A phenylalanine stands out on the strands that form this binding site, an aromatic ring with a methionine and a leucine on a nearby loop and a lysine on a neighbouring strand. The target is a T9SS type A sorting domain-containing protein from Salinibacter ruber, possibly just one domain of it, and the binder is a nanobody. All structures and outcomes here were computed, and none was tested experimentally.

Target sequence: MGTYPNPVQSQATVRYTLTEQQEVTLRLCDMLGRQVRTVLNEEQAGRHERTLDAGSLPSGVYFLQLRSNGQTRTQKLTVVR

Starting nanobody: QVQLQESGGGLVQAGGSLRLSCAASGRTSGIDTWAWFRQTPGKEREFVAAIDYVINKPLYADSVKGRLTISRGNAKNTVSLQMNVLKPDDTAVYYCAALEVTGYGFSIYWGQGTQVTVSS

Folding the sequences together gives this model.
Amino acid sequence: MGTYPNPVQSQATVRYTLTEQQEVTLRLCDMLGRQVRTVLNEEQAGRHERTLDAGSLPSGVYFLQLRSNGQTRTQKLTVVR
Amino acid sequence: QVQLQESGGGLVQAGGSLRLSCAASGRTSGIDTWAWFRQTPGKEREFVAAIDYVINKPLYADSVKGRLTISRGNAKNTVSLQMNVLKPDDTAVYYCAALEVTGYGFSIYWGQGTQVTVSS
Repeated sequence: MGTYPNPVQSQATVRYTLTEQQEVTLRLCDMLGRQVRTVLNEEQAGRHERTLDAGSLPSGVYFLQLRSNGQTRTQKLTVVR
Repeated sequence: QVQLQESGGGLVQAGGSLRLSCAASGRTSGIDTWAWFRQTPGKEREFVAAIDYVINKPLYADSVKGRLTISRGNAKNTVSLQMNVLKPDDTAVYYCAALEVTGYGFSIYWGQGTQVTVSS
């Protein structure tokens, strides 16, 4: 999973690849562990790019979590204004 | 694990300055981001500032931009918060936090907090 730009001001692109059709959850959390966004929750396979709109988020440090097939991938996302 | 100790809090008049410090002990090799939060009674902790310790790149909440400065401290594994032109609204318990991120998750370590009181 890759995310750019990072730091982000308004929009970030999230890239990931799934080897088989499976349930995928992509969510954004703050440093207090609160989920601030559900970016997607659906069945998917293959290579994907998603746009994350960070323009409404306060400046801060966030965590982007991709959960699929019982595994979790985490990336730090820094939002600047 | 990682233990954090804040210092530098106290009572100050409006318009004054304080410098908070946070020292880390224990296993710090995985820590790449340090932060300050603050909390008033009855409210959730509020983000104040963060710094990427390796590249020394700061980030601020809009409410404190221009008045508060986060930086690496002079001692190893320390971070500081210079607080200028303090207002009564800055009265809070200030918490240091350290962030460890892996490809599989994250851990956040918190200090015990230091009280900052700004009198009018």

Numbering runs sequentially along each chain, without an antibody scheme. At the start, CDR3 residues L99, V101, F106 and I108 gathered around the target's F63, while the CDR3 backbone hydrogen-bonded to its T74. In CDR1, D32 and T33 engaged target K76, and framework residues F37, R45 and W110 covered target L32. Each trial modified the best design so far, the template.

In trial 1, the binder carrying L59I/T102A/G103Y was predicted to bind about as well as the template, which was kept. In CDR2, isoleucine 59 still lay against target G60, giving up V80 for S59 and T78. In CDR3, residue 102 remained marginal, and tyrosine 103 preserved the hydrogen bond to target T74, a main-chain interaction that needs no particular side chain.

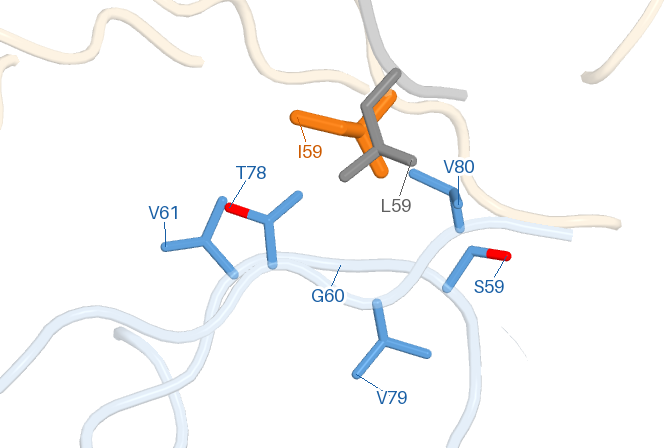
L59I beside target S59, G60, T78 and V80, with the old side chain gray, the new one orange and target residues blue. Only one of the repeated predictions is pictured each time, with dashes for its possible hydrogen bonds; the text counts only contacts that most of the models share.

When L59R/L99W/I108W was introduced in trial 2, predicted binding fell sharply, and no reliable complex emerged. Tryptophans may have been too bulky for the two positions against target F63, and arginine brought charge where leucine had met G60 and V80, but these effects could not be separated.

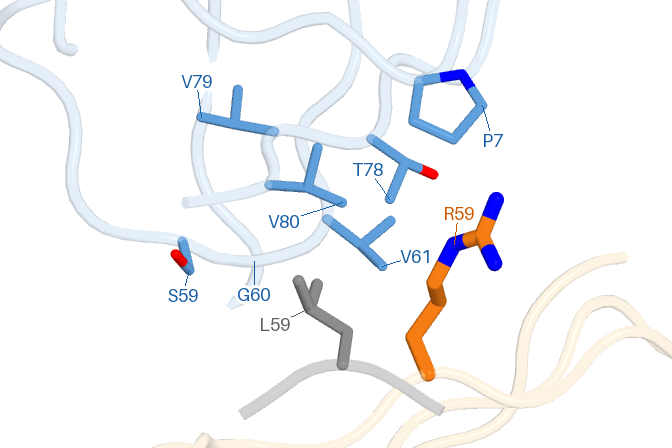
L59R near target G60, T78 and V80.

For G103E/F106Y, in trial 3, the prediction was a gain, and this became the template. Glutamate 103 kept the backbone bond to target T74, tyrosine 106 stayed on F63, and the binder's V101 now reached K76. Both substitutions added polarity while preserving contacts, though neither could be credited alone.

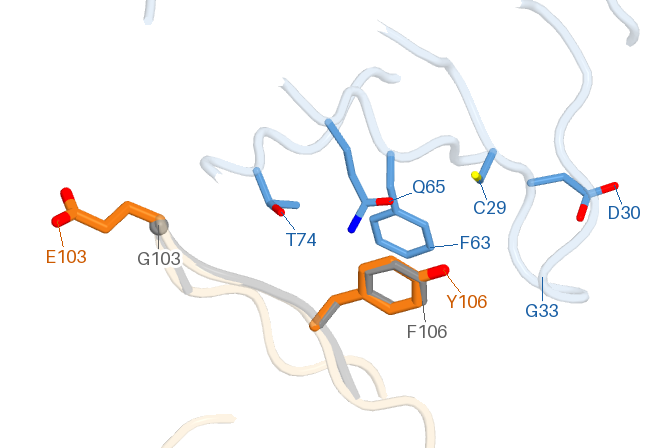
F106Y and G103E with target F63, Q65 and T74.

Trial 4's D32Q/T33Y/T102V was predicted to bind far more weakly than the template, and could not be placed with confidence. The binder's T33 had hydrogen-bonded to target K76, with D32 by now only grazing it. Losing a small hydrogen-bonding residue and a negative charge beside that lysine was a plausible cause.

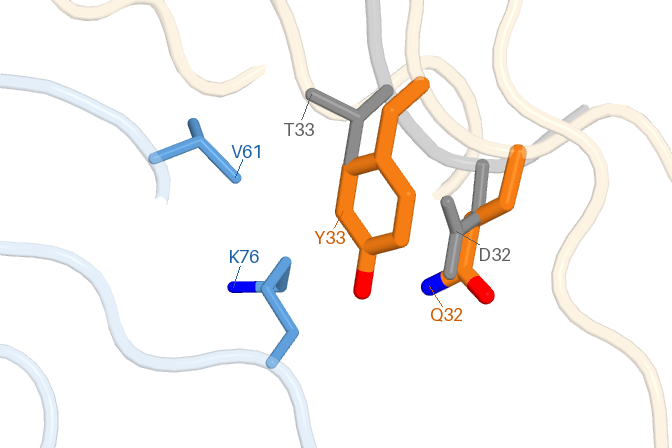
T33Y and D32Q near target V61 and K76.

With A50F/T102Q in trial 5, modelled binding declined. Phenylalanine 50 in CDR2 packed against target V61 and T78, where alanine had only brushed V61, and glutamine 102 found no stable partner. The binder lost its hydrogen bonds from E103 to target T74 and from K65 to target R81, suggesting that the ring shifted the whole nanobody.

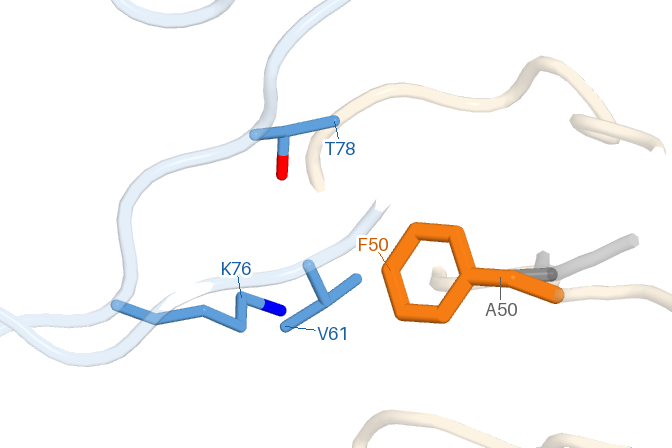
A50F beside target V61, K76 and T78.

Trial 6 examined D32S/Y106D/I108F, and the result was a large predicted loss, without a dependable binding pose. Aspartate put a charge where tyrosine had rested on target F63, probably a poor exchange, although the larger residue 108 and the lost acid at 32 could also have contributed.

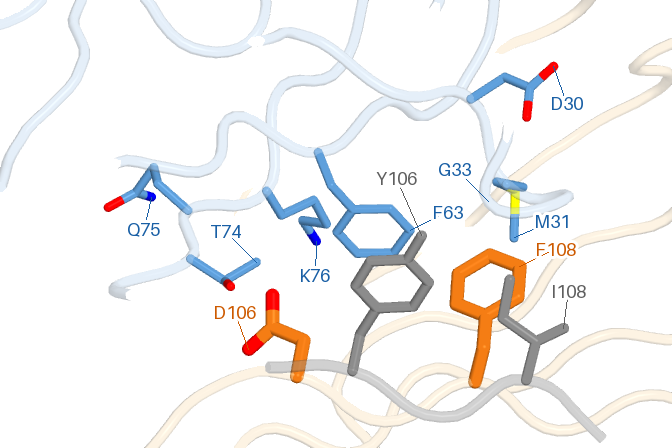
Y106D and I108F near target M31 and F63.

The T33R/Y106T/I108T binder of trial 7 also fell far short of the template in predicted binding, and its position was uncertain. Arginine would bring positive charge toward target K76, while the short, polar threonines would offer less cover to M31 and F63.

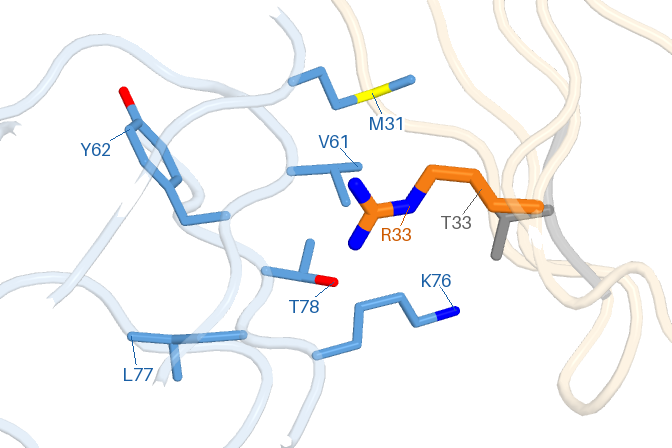
T33R near target V61 and K76, with the variant laid onto the earlier design's pose.

On introducing L59Y/T102S/Y106L in trial 8, predicted binding dropped steeply. Tyrosine 59 touched target T78 and V80 but left G60, serine 102 stayed peripheral, and leucine 106 still met F63. The binder's R45 came off target L32 and the backbone bond to T74 disappeared, so the disturbance spread well beyond the substitutions.

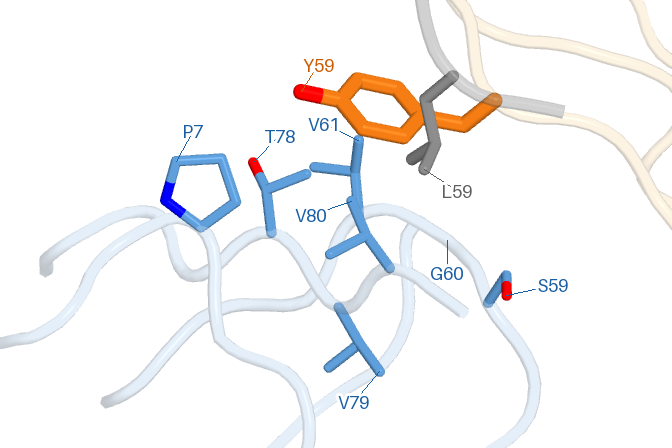
L59Y with target G60, T78 and V80.

For I108V alone, in trial 9, the computed result was parity, and the template stayed. Isoleucine had packed on target M31 and F63, whereas valine, one carbon smaller, merely skimmed M31. Full packing at this position therefore appeared dispensable.

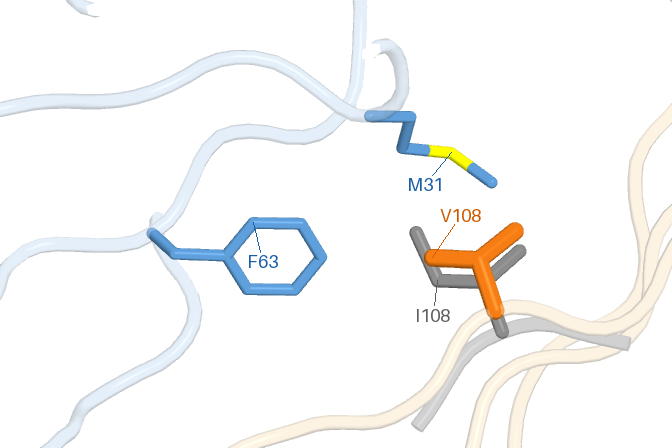
I108V beside target M31 and F63.

In trial 10, the binder with L59M/L99M was predicted to underperform the template. Methionine 59 added target V61 and T78 to its contacts, and methionine 99 spread from F63 to M31 and V61. The contacts did not explain the loss, though ordering flexible side chains carries a cost.

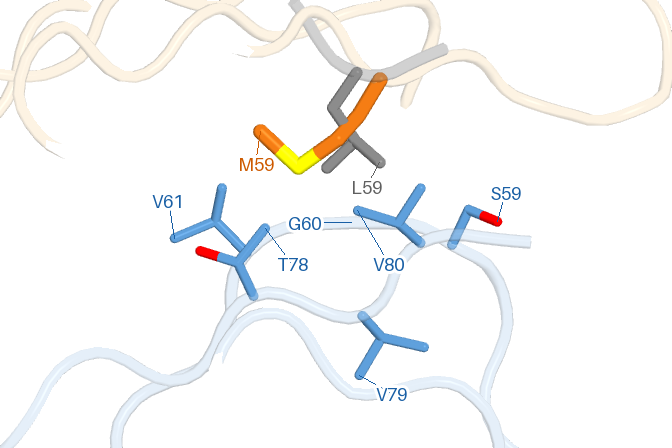
L59M with target G60, V61, T78 and V80.

When trial 11 brought in L59F/E103Y, predicted binding weakened. Phenylalanine 59 extended onto target V61 and T78, and tyrosine 103 packed against and hydrogen-bonded to R73. However, the binder's A35, R45 and F47 lost their contacts with target M31, L32 and S59, respectively. The local gains seemed to come at the expense of how the nanobody's body was seated.

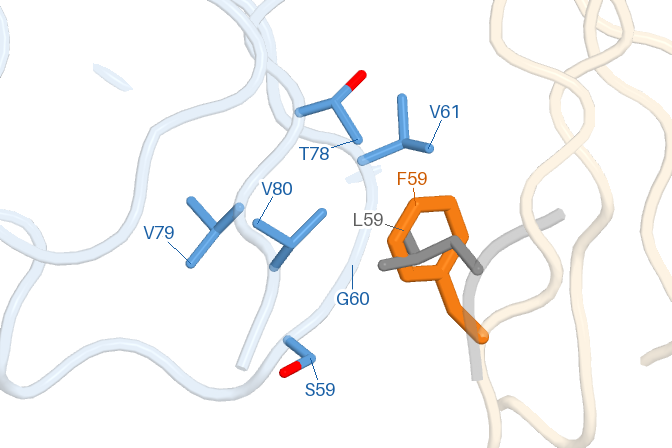
L59F with target G60, V61, T78 and V80.

Trial 12 tested V101E/G105H/I108F, giving a predicted loss against the template. Phenylalanine 108 retained target M31 and F63, but glutamate 101 made no lasting contact, even though valine had touched K76. Histidine 105 also lacked a partner, and the E103 backbone bond to target T74 broke. Replacing glycine may have altered the shape of CDR3.

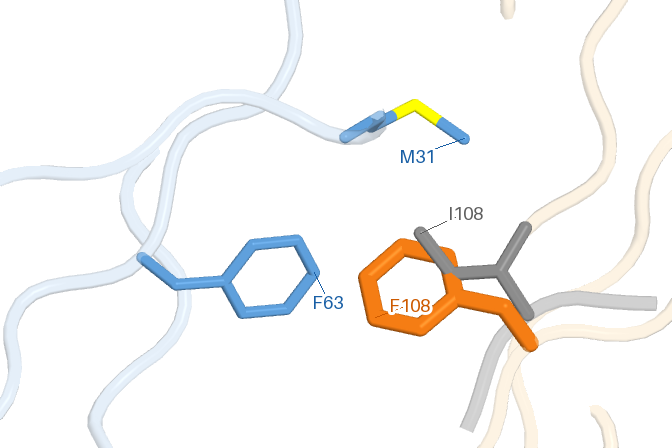
I108F beside target M31 and F63.

The T33L/Y104I/Y106L variant in trial 13 was expected to bind less well than the template. Leucine 33 leaned on target V61 but could not make threonine's hydrogen bond to K76, a likely cost. Residue 104 remained at the fringe and leucine 106 kept target F63, while the binder's A35, R45 and F47 again slipped from their original partners.

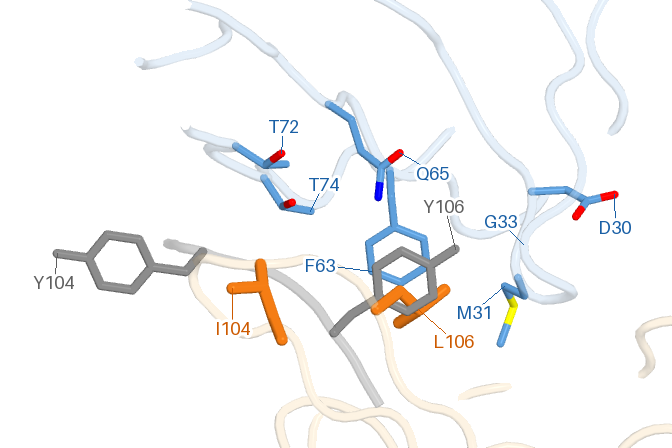
Y106L and Y104I with target F63, Q65 and T72.

With L59K/L99I/T102N in trial 14, predicted binding went down. Lysine 59 left target G60 and V80 for P7 and T78, isoleucine 99 added M31, and asparagine 102 hardly touched the target. The binder's A35 came off target M31, its F37 off L32, and its K65 lost the bond to R81, again suggesting a displaced nanobody.

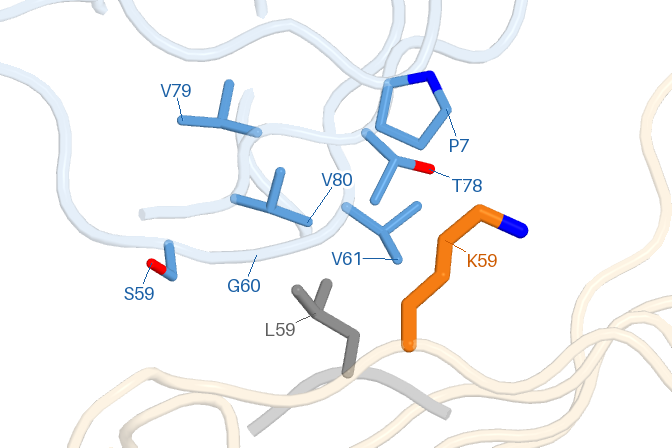
L59K near target P7, G60, T78 and V80.

For the single substitution L99A, in trial 15, the outcome was a predicted gain, and it was carried forward. Alanine still touched target F63. The binder's T33 gained target V61 and its Y106 gained Q65, although V101 left K76. A smaller residue probably let the surfaces settle together, consistent with the poorer showing of variants containing tryptophan, methionine or isoleucine here.

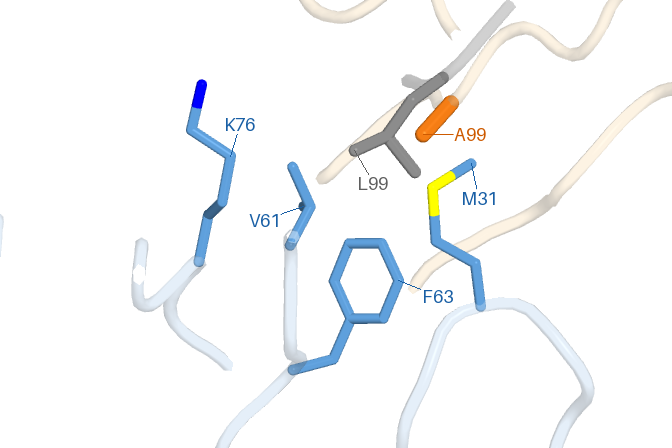
L99A with target M31, V61, F63 and K76.

In trial 16, the T33S/D52F binder was predicted to be far weaker than the template, with no trustworthy pose. D52 in CDR2 had formed a salt bridge with target K76, which phenylalanine could not replace. Serine kept a hydroxyl but lacked the methyl group that may have helped threonine pack on target V61.

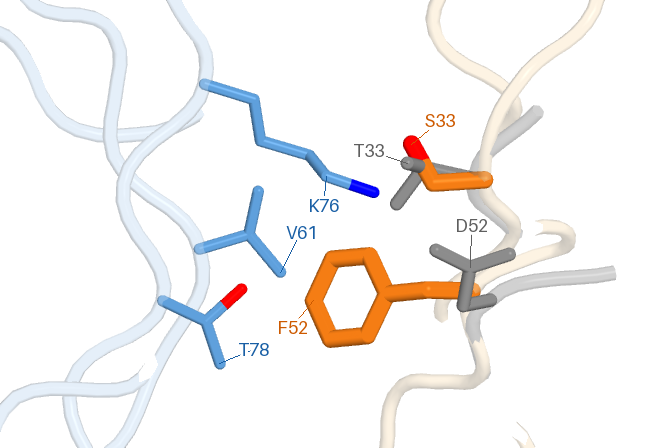
D52F and T33S near target V61, K76 and T78, with the variant laid onto the earlier design's pose.

When W34M/V54D/Y106Q was introduced in trial 17, predicted binding improved, and the substitutions were kept. Valine 54 in CDR2 had made no steady contact, but aspartate formed a salt bridge with target K76, and the binder's D32 regained its own. Glutamine 106 stayed on target F63 and hydrogen-bonded to Q65, while binder residue 34 remained outside the interface. The new polar pairings plausibly outweighed the loss of G105's backbone bond to target T74, though no substitution was isolated.

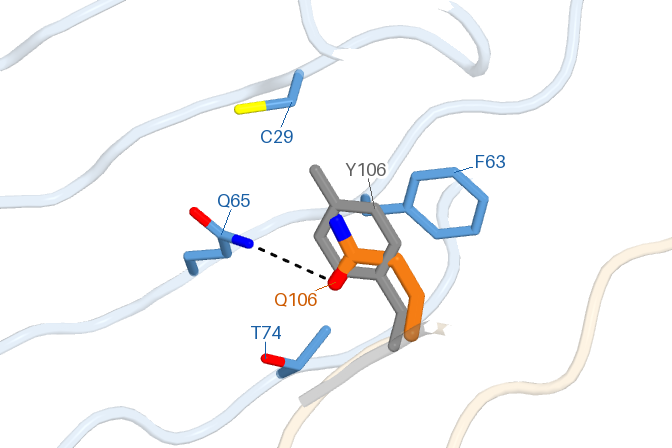
Y106Q with target F63, Q65 and T74.

This was the best design overall, differing from the start by W34M/V54D/L99A/G103E/F106Q. It was predicted to bind far better than the starting nanobody, with a confidently modelled interface.

Final nanobody: QVQLQESGGGLVQAGGSLRLSCAASGRTSGIDTMAWFRQTPGKEREFVAAIDYDINKPLYADSVKGRLTISRGNAKNTVSLQMNVLKPDDTAVYYCAAAEVTEYGQSIYWGQGTQVTVSS

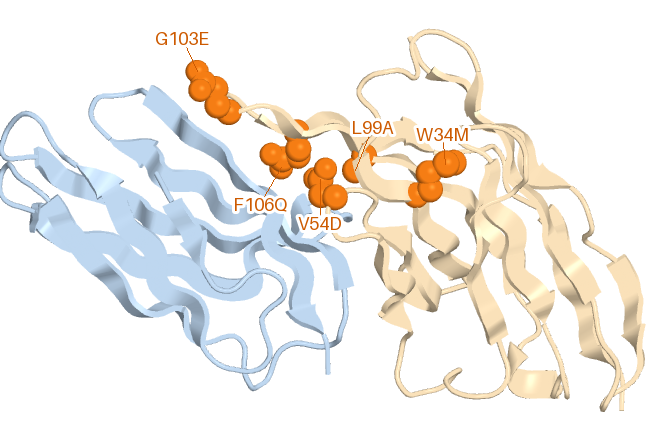
The final complex, with the target pale blue, the binder pale orange and side chains that differ from the start as orange spheres.

Taken together, the predictions favored surrounding target K76 with aspartates at binder positions 32, 52 and 54 and a hydrogen-bonding threonine at 33. Around target F63, they favored a small residue at 99, valine at 101, isoleucine or valine at 108, and a side chain at 106 long enough to pack on the ring yet able to hydrogen-bond to Q65. Position 103 contributed through its backbone bond to target T74 and accepted quite different side chains.

The favored designs also kept leucine or isoleucine at 59 against target G60, the binder's A35, F37, R45 and W110 over target M31 and L32, and the polar links from binder E44 and K65 to target R34 and R81. On the evidence of mostly combined substitutions, the predictions argued against bulk at 50 and 99, aromatic, long or basic residues at 59, and stripping polar partners from K76. Extra contacts did not pay when they came with the loss of those that seated the nanobody.